# Reshaping a minibinder against a DUF1573 protein

The target, a DUF1573 domain-containing protein from Bacteroidota: MDFNNNADQMEAAATPEFSGPTTSISFTKTNHDFGTLKEGIRVNEKFKFTNTGSEPLIITNAKGSCGCTVPDYPRNPIPPGGTGEIVVEYNSTNRSGNVTNTVTITANTQPAETTLRISANVVKES

The starting design, a 64-residue minibinder: MSLEELLDLIHRLMQAIIRELMRQGNPELLQEATRDYQRFWQFRREYAERRRRARRRRRRRRSQ

The two are predicted to dock like this:
Amino acid sequence: MDFNNNADQMEAAATPEFSGPTTSISFTKTNHDFGTLKEGIRVNEKFKFTNTGSEPLIITNAKGSCGCTVPDYPRNPIPPGGTGEIVVEYNSTNRSGNVTNTVTITANTQPAETTLRISANVVKES
Amino acid sequence: MSLEELLDLIHRLMQAIIRELMRQGNPELLQEATRDYQRFWQFRREYAERRRRARRRRRRRRSQ
Repeated sequence: MDFNNNADQMEAAATPEFSGPTTSISFTKTNHDFGTLKEGIRVNEKFKFTNTGSEPLIITNAKGSCGCTVPDYPRNPIPPGGTGEIVVEYNSTNRSGNVTNTVTITANTQPAETTLRISANVVKES
Repeated sequence: MSLEELLDLIHRLMQAIIRELMRQGNPELLQEATRDYQRFWQFRREYAERRRRARRRRRRRRSQ
């Protein structure tokens, strides 16, 4: 347990980083297993979400853990009660075995970051 | 007015503009306003982080 860092992290988690209107985002799932894939293909999966708060939801960034994992997200604000999706593409080129990759979504929410995960077992043809 | 209070006001005004542009259905201005909001949000996060780091440095010096 970090002495001052733990207290600061607890306070930040209970209190927004700054005052200002935020909303909330709820995904129907945050994990997806593509199962067994051949090496050298592209697959995608949609991660559907709802703006469960009272302000327009604005996604400010989405970033994959590697170039093999590329997110696409709506650039328009999502109204309260509205829905949208993050499309995550995985490219299995030059991969093999069990892989796990992430996408970090940043938005005007508390907490600001949400992590999506994908996994696969990539096999080469013999 | 403190800087924090000004930032809070700007934040609320930017969201109000976005809400109005969504109501009007003005996609080009909405896209521009949304990009400005994204930059402002990033600025506020960075500003808050700098303040947290400064607070930790002062606390560490006093505990020595």

## The site

The site consists mostly of loops. Target Pro56, Ile58, Pro77 and Pro79 form a nonpolar patch beside the acidic target Glu55, while target Phe18 and Pro21 offer further packing surface.

The binder meets them with two helices. Its Ile18, Met22, Leu30, Thr34 and Tyr37 cover the patch, and its Arg19 pairs with target Glu55. Binder Trp41, Arg44 and Arg45 lie against target Phe18. Below, residues belong to the binder unless marked as the target's.

All structures and binding outcomes here come from computation, not measurement.

## Candidate 1: R58G

In a word, the prediction for R58G is neutral. Neither arginine nor glycine holds a contact from this position late in helix 2, so the starting design remains the current lead.

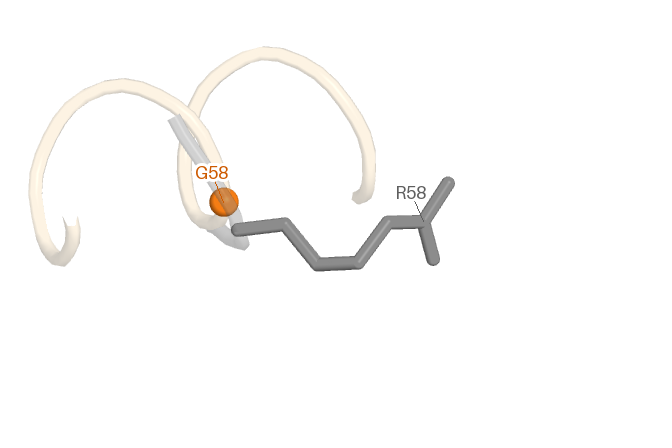
R58G, with no target residue near enough to draw; close-ups show old side chains gray, new ones orange and target residues blue. Here and below, any dashes link polar atoms that lie close in one sampled model; the text follows the consensus of the predictions, so the two can differ.

## Candidate 2: E4Q+I18S+T34F+Q38N

With E4Q+I18S+T34F+Q38N, the binder is predicted to fall far short of the current lead. It cannot be placed reliably, so its contacts are unknown. Ile18 and Thr34 both meet target Pro77 in the lead, and shrinking one while enlarging the other may spoil that fit.

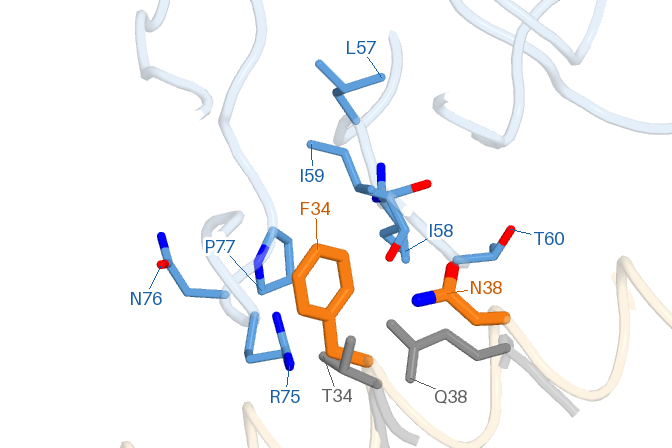
T34F+Q38N laid onto the earlier pose, near target Ile58, Thr60 and Pro77.

## Candidate 3: Q38T

Predicted binding improves after Q38T, which gives a new lead. Gln38 touches target Ile58 and Thr60 and hydrogen-bonds to the backbone of target Ile59. Thr38 keeps only the target Thr60 contact, while His11 gains one with target Gly20. The shorter side chain may let the helices settle better, outweighing the lost hydrogen bond.

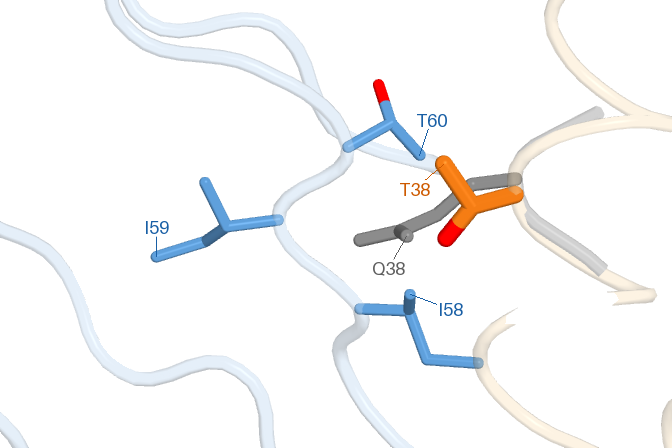
Q38T beside target Ile58, Ile59 and Thr60.

## Candidate 4: E4R+T34S+R45K+R55E

The computed verdict on E4R+T34S+R45K+R55E is far worse, and no dependable pose emerges. In the lead, Arg45 forms salt bridges with target Glu17 and Glu113, and Arg55 with target Glu11. Disturbing these pairs could matter, as could removing a methyl group from Thr34.

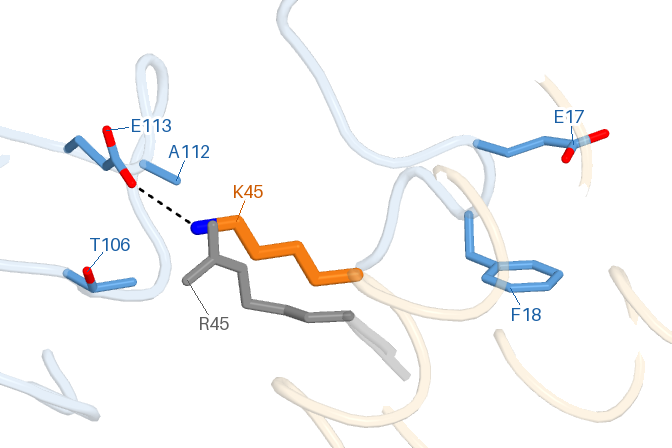
R45K among target Glu17, Phe18, Thr106 and Glu113.

## Candidate 5: H11A+Q15M+Q42N+R52I

As modelled, H11A+Q15M+Q42N+R52I outperforms the current lead and replaces it. In helix 1, Gln15 rests only on target Pro21, whereas Met15 also reaches target Pro56 and Ile58, which Ile18 releases. Ala11, Asn42 and Ile52 merely graze the target, while Ala48 and Glu49 gain target Pro16. Methionine plausibly suits its nonpolar surroundings, though its contribution is not isolated.

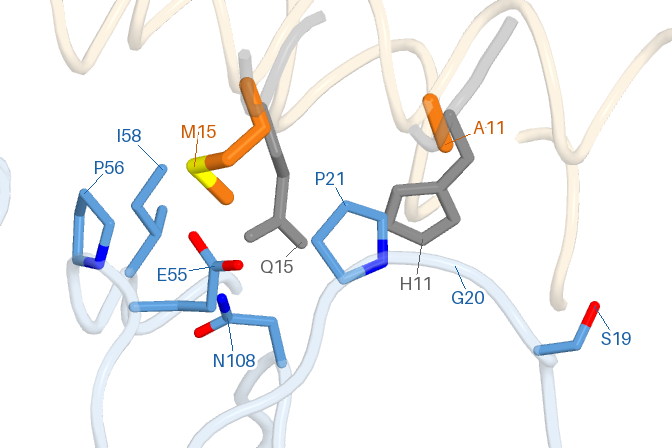
Q15M+H11A near target Pro21, Pro56 and Ile58.

## Candidate 6: M22I

Expected binding drops sharply after M22I. Met22 spans target Pro56, Pro77 and Pro79, but Ile22 holds none of them and the binder shifts. Hydrophobicity alone seems insufficient: this position probably needs methionine's long, unbranched reach.

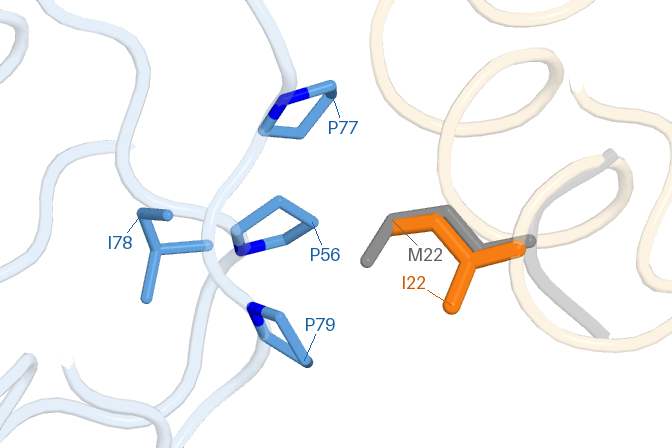
M22I beside target Pro56, Pro77 and Pro79.

## Candidate 7: D8E+M15R+A48E+R56A

For D8E+M15R+A48E+R56A, the prediction is much worse. The binder docks differently, losing the contacts from position 8 to target Ser19 and from position 48 to target Pro16. Arg15 leaves methionine's nonpolar partners and lies against target Thr60 and Arg75, close to a like charge. A charged residue probably suits position 15 poorly.

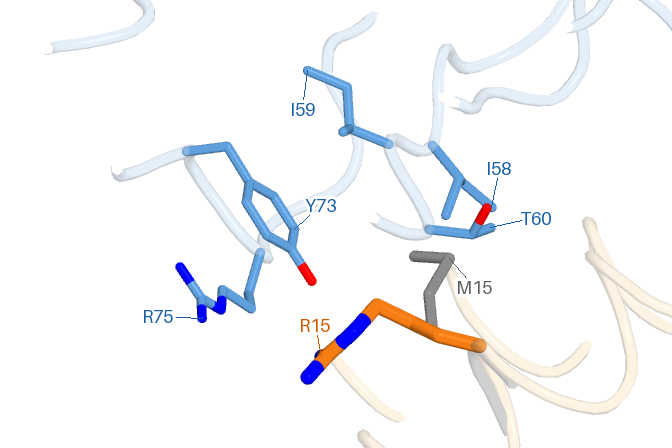
M15R near target Thr60 and Arg75, with the old binder laid onto the new pose.

## Candidate 8: L30I+R45P+E49P+R56A

The L30I+R45P+E49P+R56A binder is predicted to underperform the current lead. Ile30 keeps target Pro77, but the pose moves. Pro45 gives up target Phe18, Thr106 and Glu113, and Pro49 gives up target Pro16. Proline lacks a backbone hydrogen-bond donor, so it may also distort helix 2.

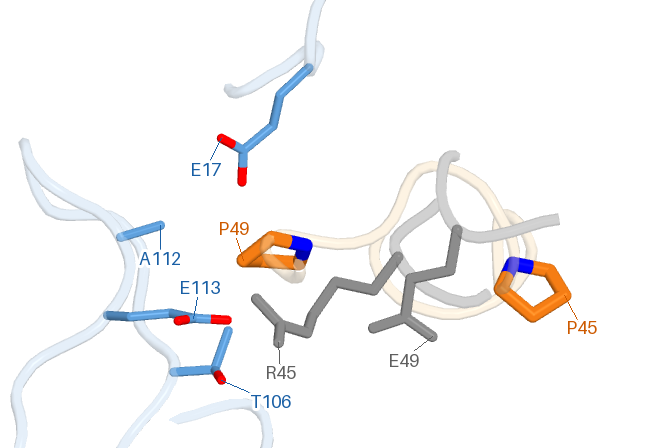
R45P+E49P near target Thr106 and Glu113, with the old binder laid onto the new pose.

## Candidate 9: A11L+Y37D+R44K+R45H

Modelled binding is greatly reduced after A11L+Y37D+R44K+R45H. In a shifted pose, Asp37 keeps target Ile58 but loses target Asn108. Neither Lys44 nor His45 holds target Phe18, and the salt bridge to target Glu113 disappears. Lost packing and a carboxylate against nonpolar surface may both contribute.

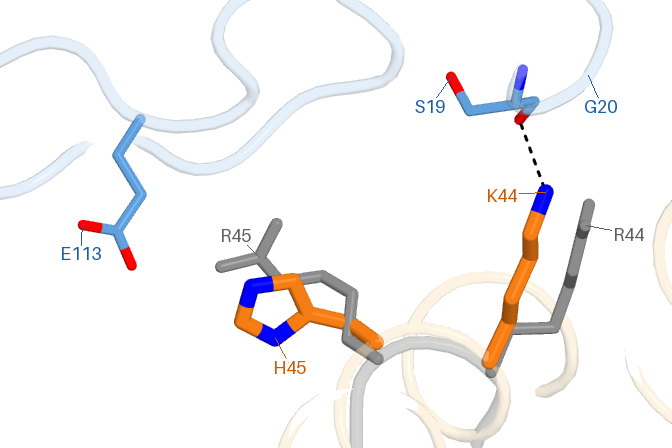
R45H+R44K near target Ser19, Gly20 and Glu113, with the old binder laid onto the new pose.

## Candidate 10: R19M+T34Y+A48E+R56Q

In short, R19M+T34Y+A48E+R56Q is predicted to be far worse, with no trustworthy placement. Methionine cannot reproduce Arg19's salt bridge to target Glu55, and tyrosine may be too bulky where Thr34 meets target Ile58 and Pro77.

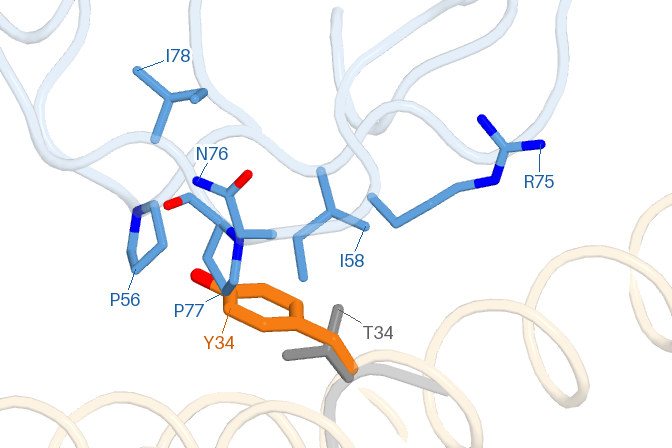
T34Y laid onto the earlier pose, near target Ile58 and Pro77.

## Candidate 11: R56E

With R56E, the binder is expected to perform like the current lead, which stays. Arg56 only brushes target Ala12 and Ala13, and Glu56 makes no lasting contact, so reversing the charge apparently disturbs little.

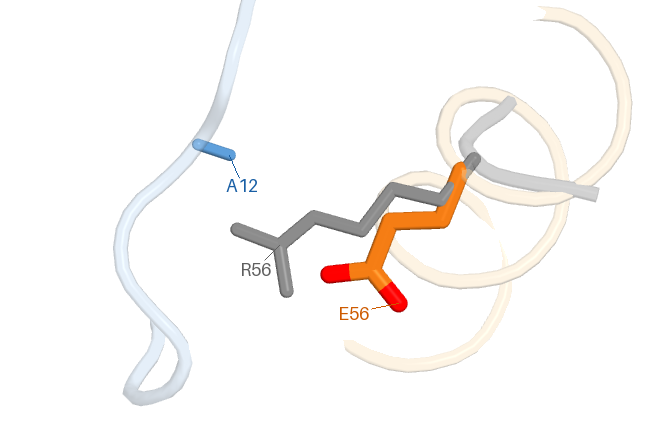
R56E near target Ala12, with the old binder laid onto the new pose.

## Candidate 12: R19L+L30M+R44F+E49D

Computed binding falls steeply after R19L+L30M+R44F+E49D. Leu19, Met30 and Phe44 keep their predecessors' packing partners, but the salt bridge to target Glu55 is gone and Asp49 misses target Pro16. The binder shifts, and Asp8 loses its hydrogen bond to target Ser19. These polar links may help hold the helices in register.

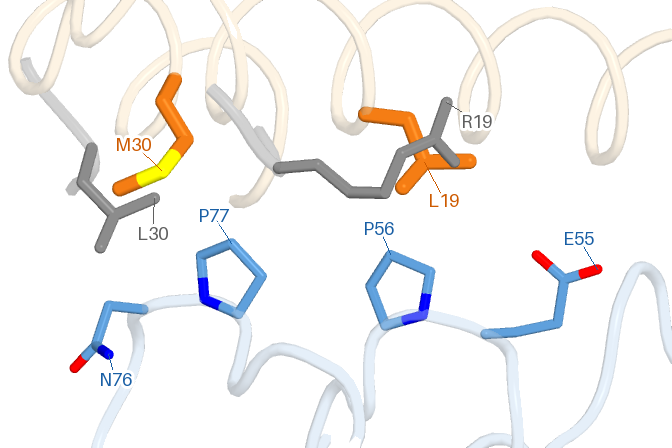
R19L+L30M beside target Glu55, Pro56 and Pro77.

## Candidate 13: W41M+R58G+R61G+S63A

In a word, the prediction for W41M+R58G+R61G+S63A is better, and all four replacements carry forward. Trp41 touches target Phe18, Thr60, Ala107 and Asn108, while Met41 keeps only the first. Tyr37 also loses target Asn108, and the other three positions have no stable contacts before or after. The contacts do not explain this gain.

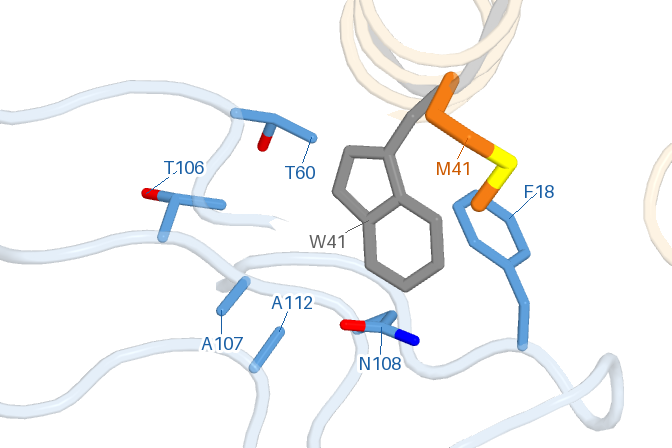
W41M among target Phe18, Thr60, Ala107 and Asn108.

## Candidate 14: R56K

As modelled, R56K roughly matches the current lead and is not kept. Arg56 now rests on target Ala12, whereas Lys56 only skims target Glu11, suggesting that this peripheral contact is dispensable.

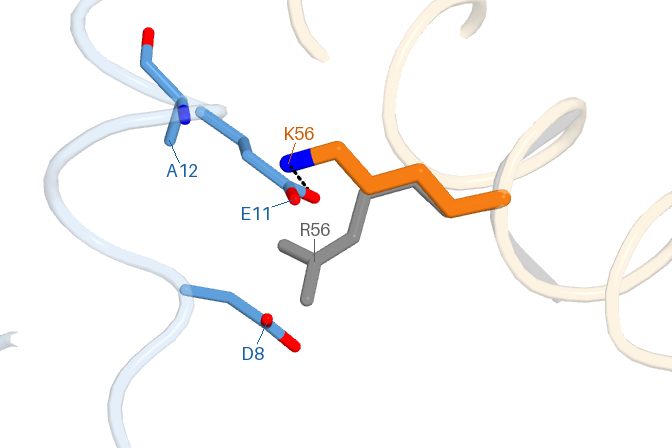
R56K near target Asp8, Glu11 and Ala12.

## Candidate 15: R53I

Predicted binding is essentially unchanged after R53I, so the lead stands. Arg53 has no regular partner, Ile53 grazes target Ala13, and Arg45 picks up target Pro16. These additions seem too small to matter.

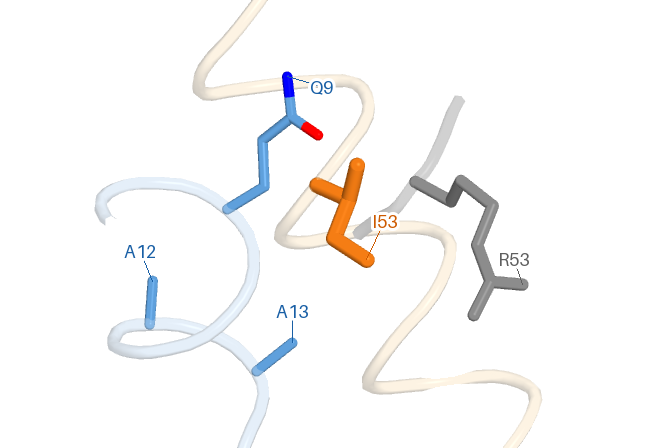
R53I near target Gln9, Ala12 and Ala13.

## Candidate 16: D8E

The computed verdict on D8E is neutral, and Asp8 stays. Both side chains hydrogen-bond to target Ser19, which apparently accepts a carboxylate of either length.

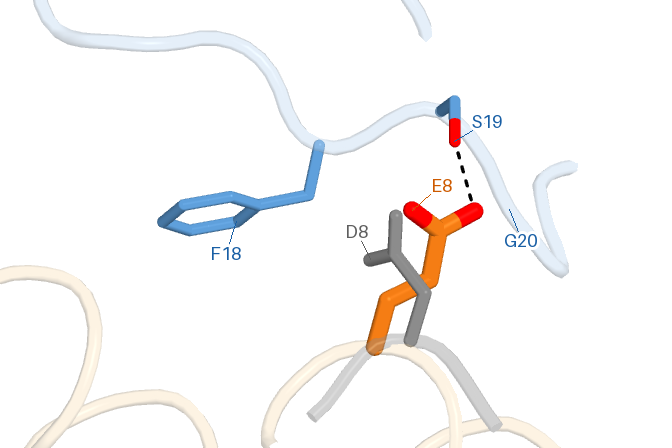
D8E beside target Phe18, Ser19 and Gly20.

## Candidate 17: D8Q+R12K+M22L+E49N

With D8Q+R12K+M22L+E49N, the binder is predicted to trail the current lead. The pose shifts: Lys12 keeps target Pro21, but Gln8 loses the hydrogen bond to target Ser19 and Asn49 loses target Pro16. Leu22 reaches only target Pro56, which Ile18 also gains. This again suggests that branched side chains lack methionine's reach, although M22L is not isolated.

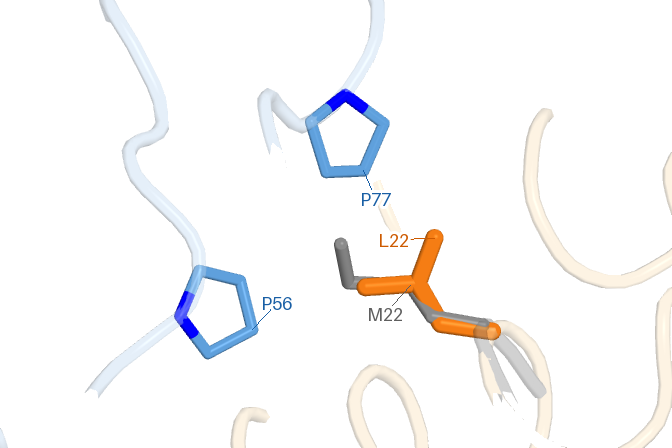
M22L near target Pro56 and Pro77, with the old binder laid onto the new pose.

## The final design

Candidate 13 is the best overall, carrying H11A+Q15M+Q38T+W41M+Q42N+R52I+R58G+R61G+S63A. Its interface is modelled confidently, and its predicted binding is far better than the starting design's.

Its sequence: MSLEELLDLIARLMMAIIRELMRQGNPELLQEATRDYTRFMNFRREYAERRIRARRRGRRGRAQ

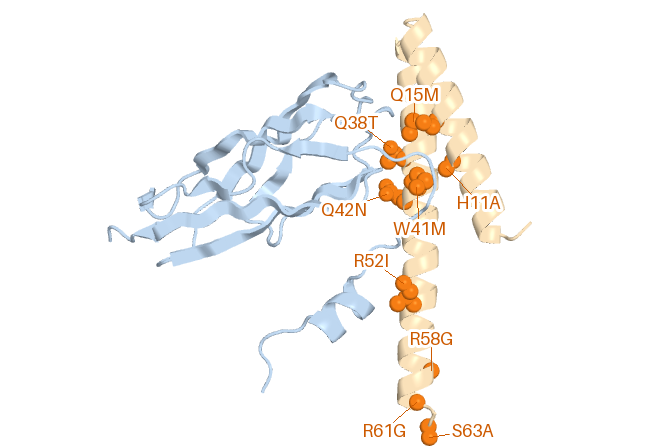
The final complex, with the target pale blue, the binder pale orange and side chains that differ from the start as orange spheres.

## What this target wants

The predictions favor nonpolar coverage of the target's proline-rich loops. The clearest case is Met22, spanning target Pro56, Pro77 and Pro79. Met15, Ile18, Leu30, Thr34 and Tyr37 extend that coverage, and threonine is preferred to glutamine at position 38, against target Thr60. Met41, Arg44 and Arg45 lay long, flexible side chains on target Phe18, while Ala48 and Glu49 meet target Pro16.

Polar contacts frame this packing. The favored design has an acid at position 8 for target Ser19 and Arg19 for target Glu55. Asn42 hydrogen-bonds to the backbone of target Thr60, and Arg45 to target Thr60 and the backbone of target Ala107. Positions 53, 56 and 58 tolerate the single replacements tried.

The predictions argue against branching at position 22. Less certainly, because these replacements come in groups, they disfavor charge at 15, 37 or 48, proline within helix 2, and losing Arg19 or Arg45. They also favor keeping Thr34, since every candidate that replaces it, with a larger or a smaller residue, lacks a reliable pose.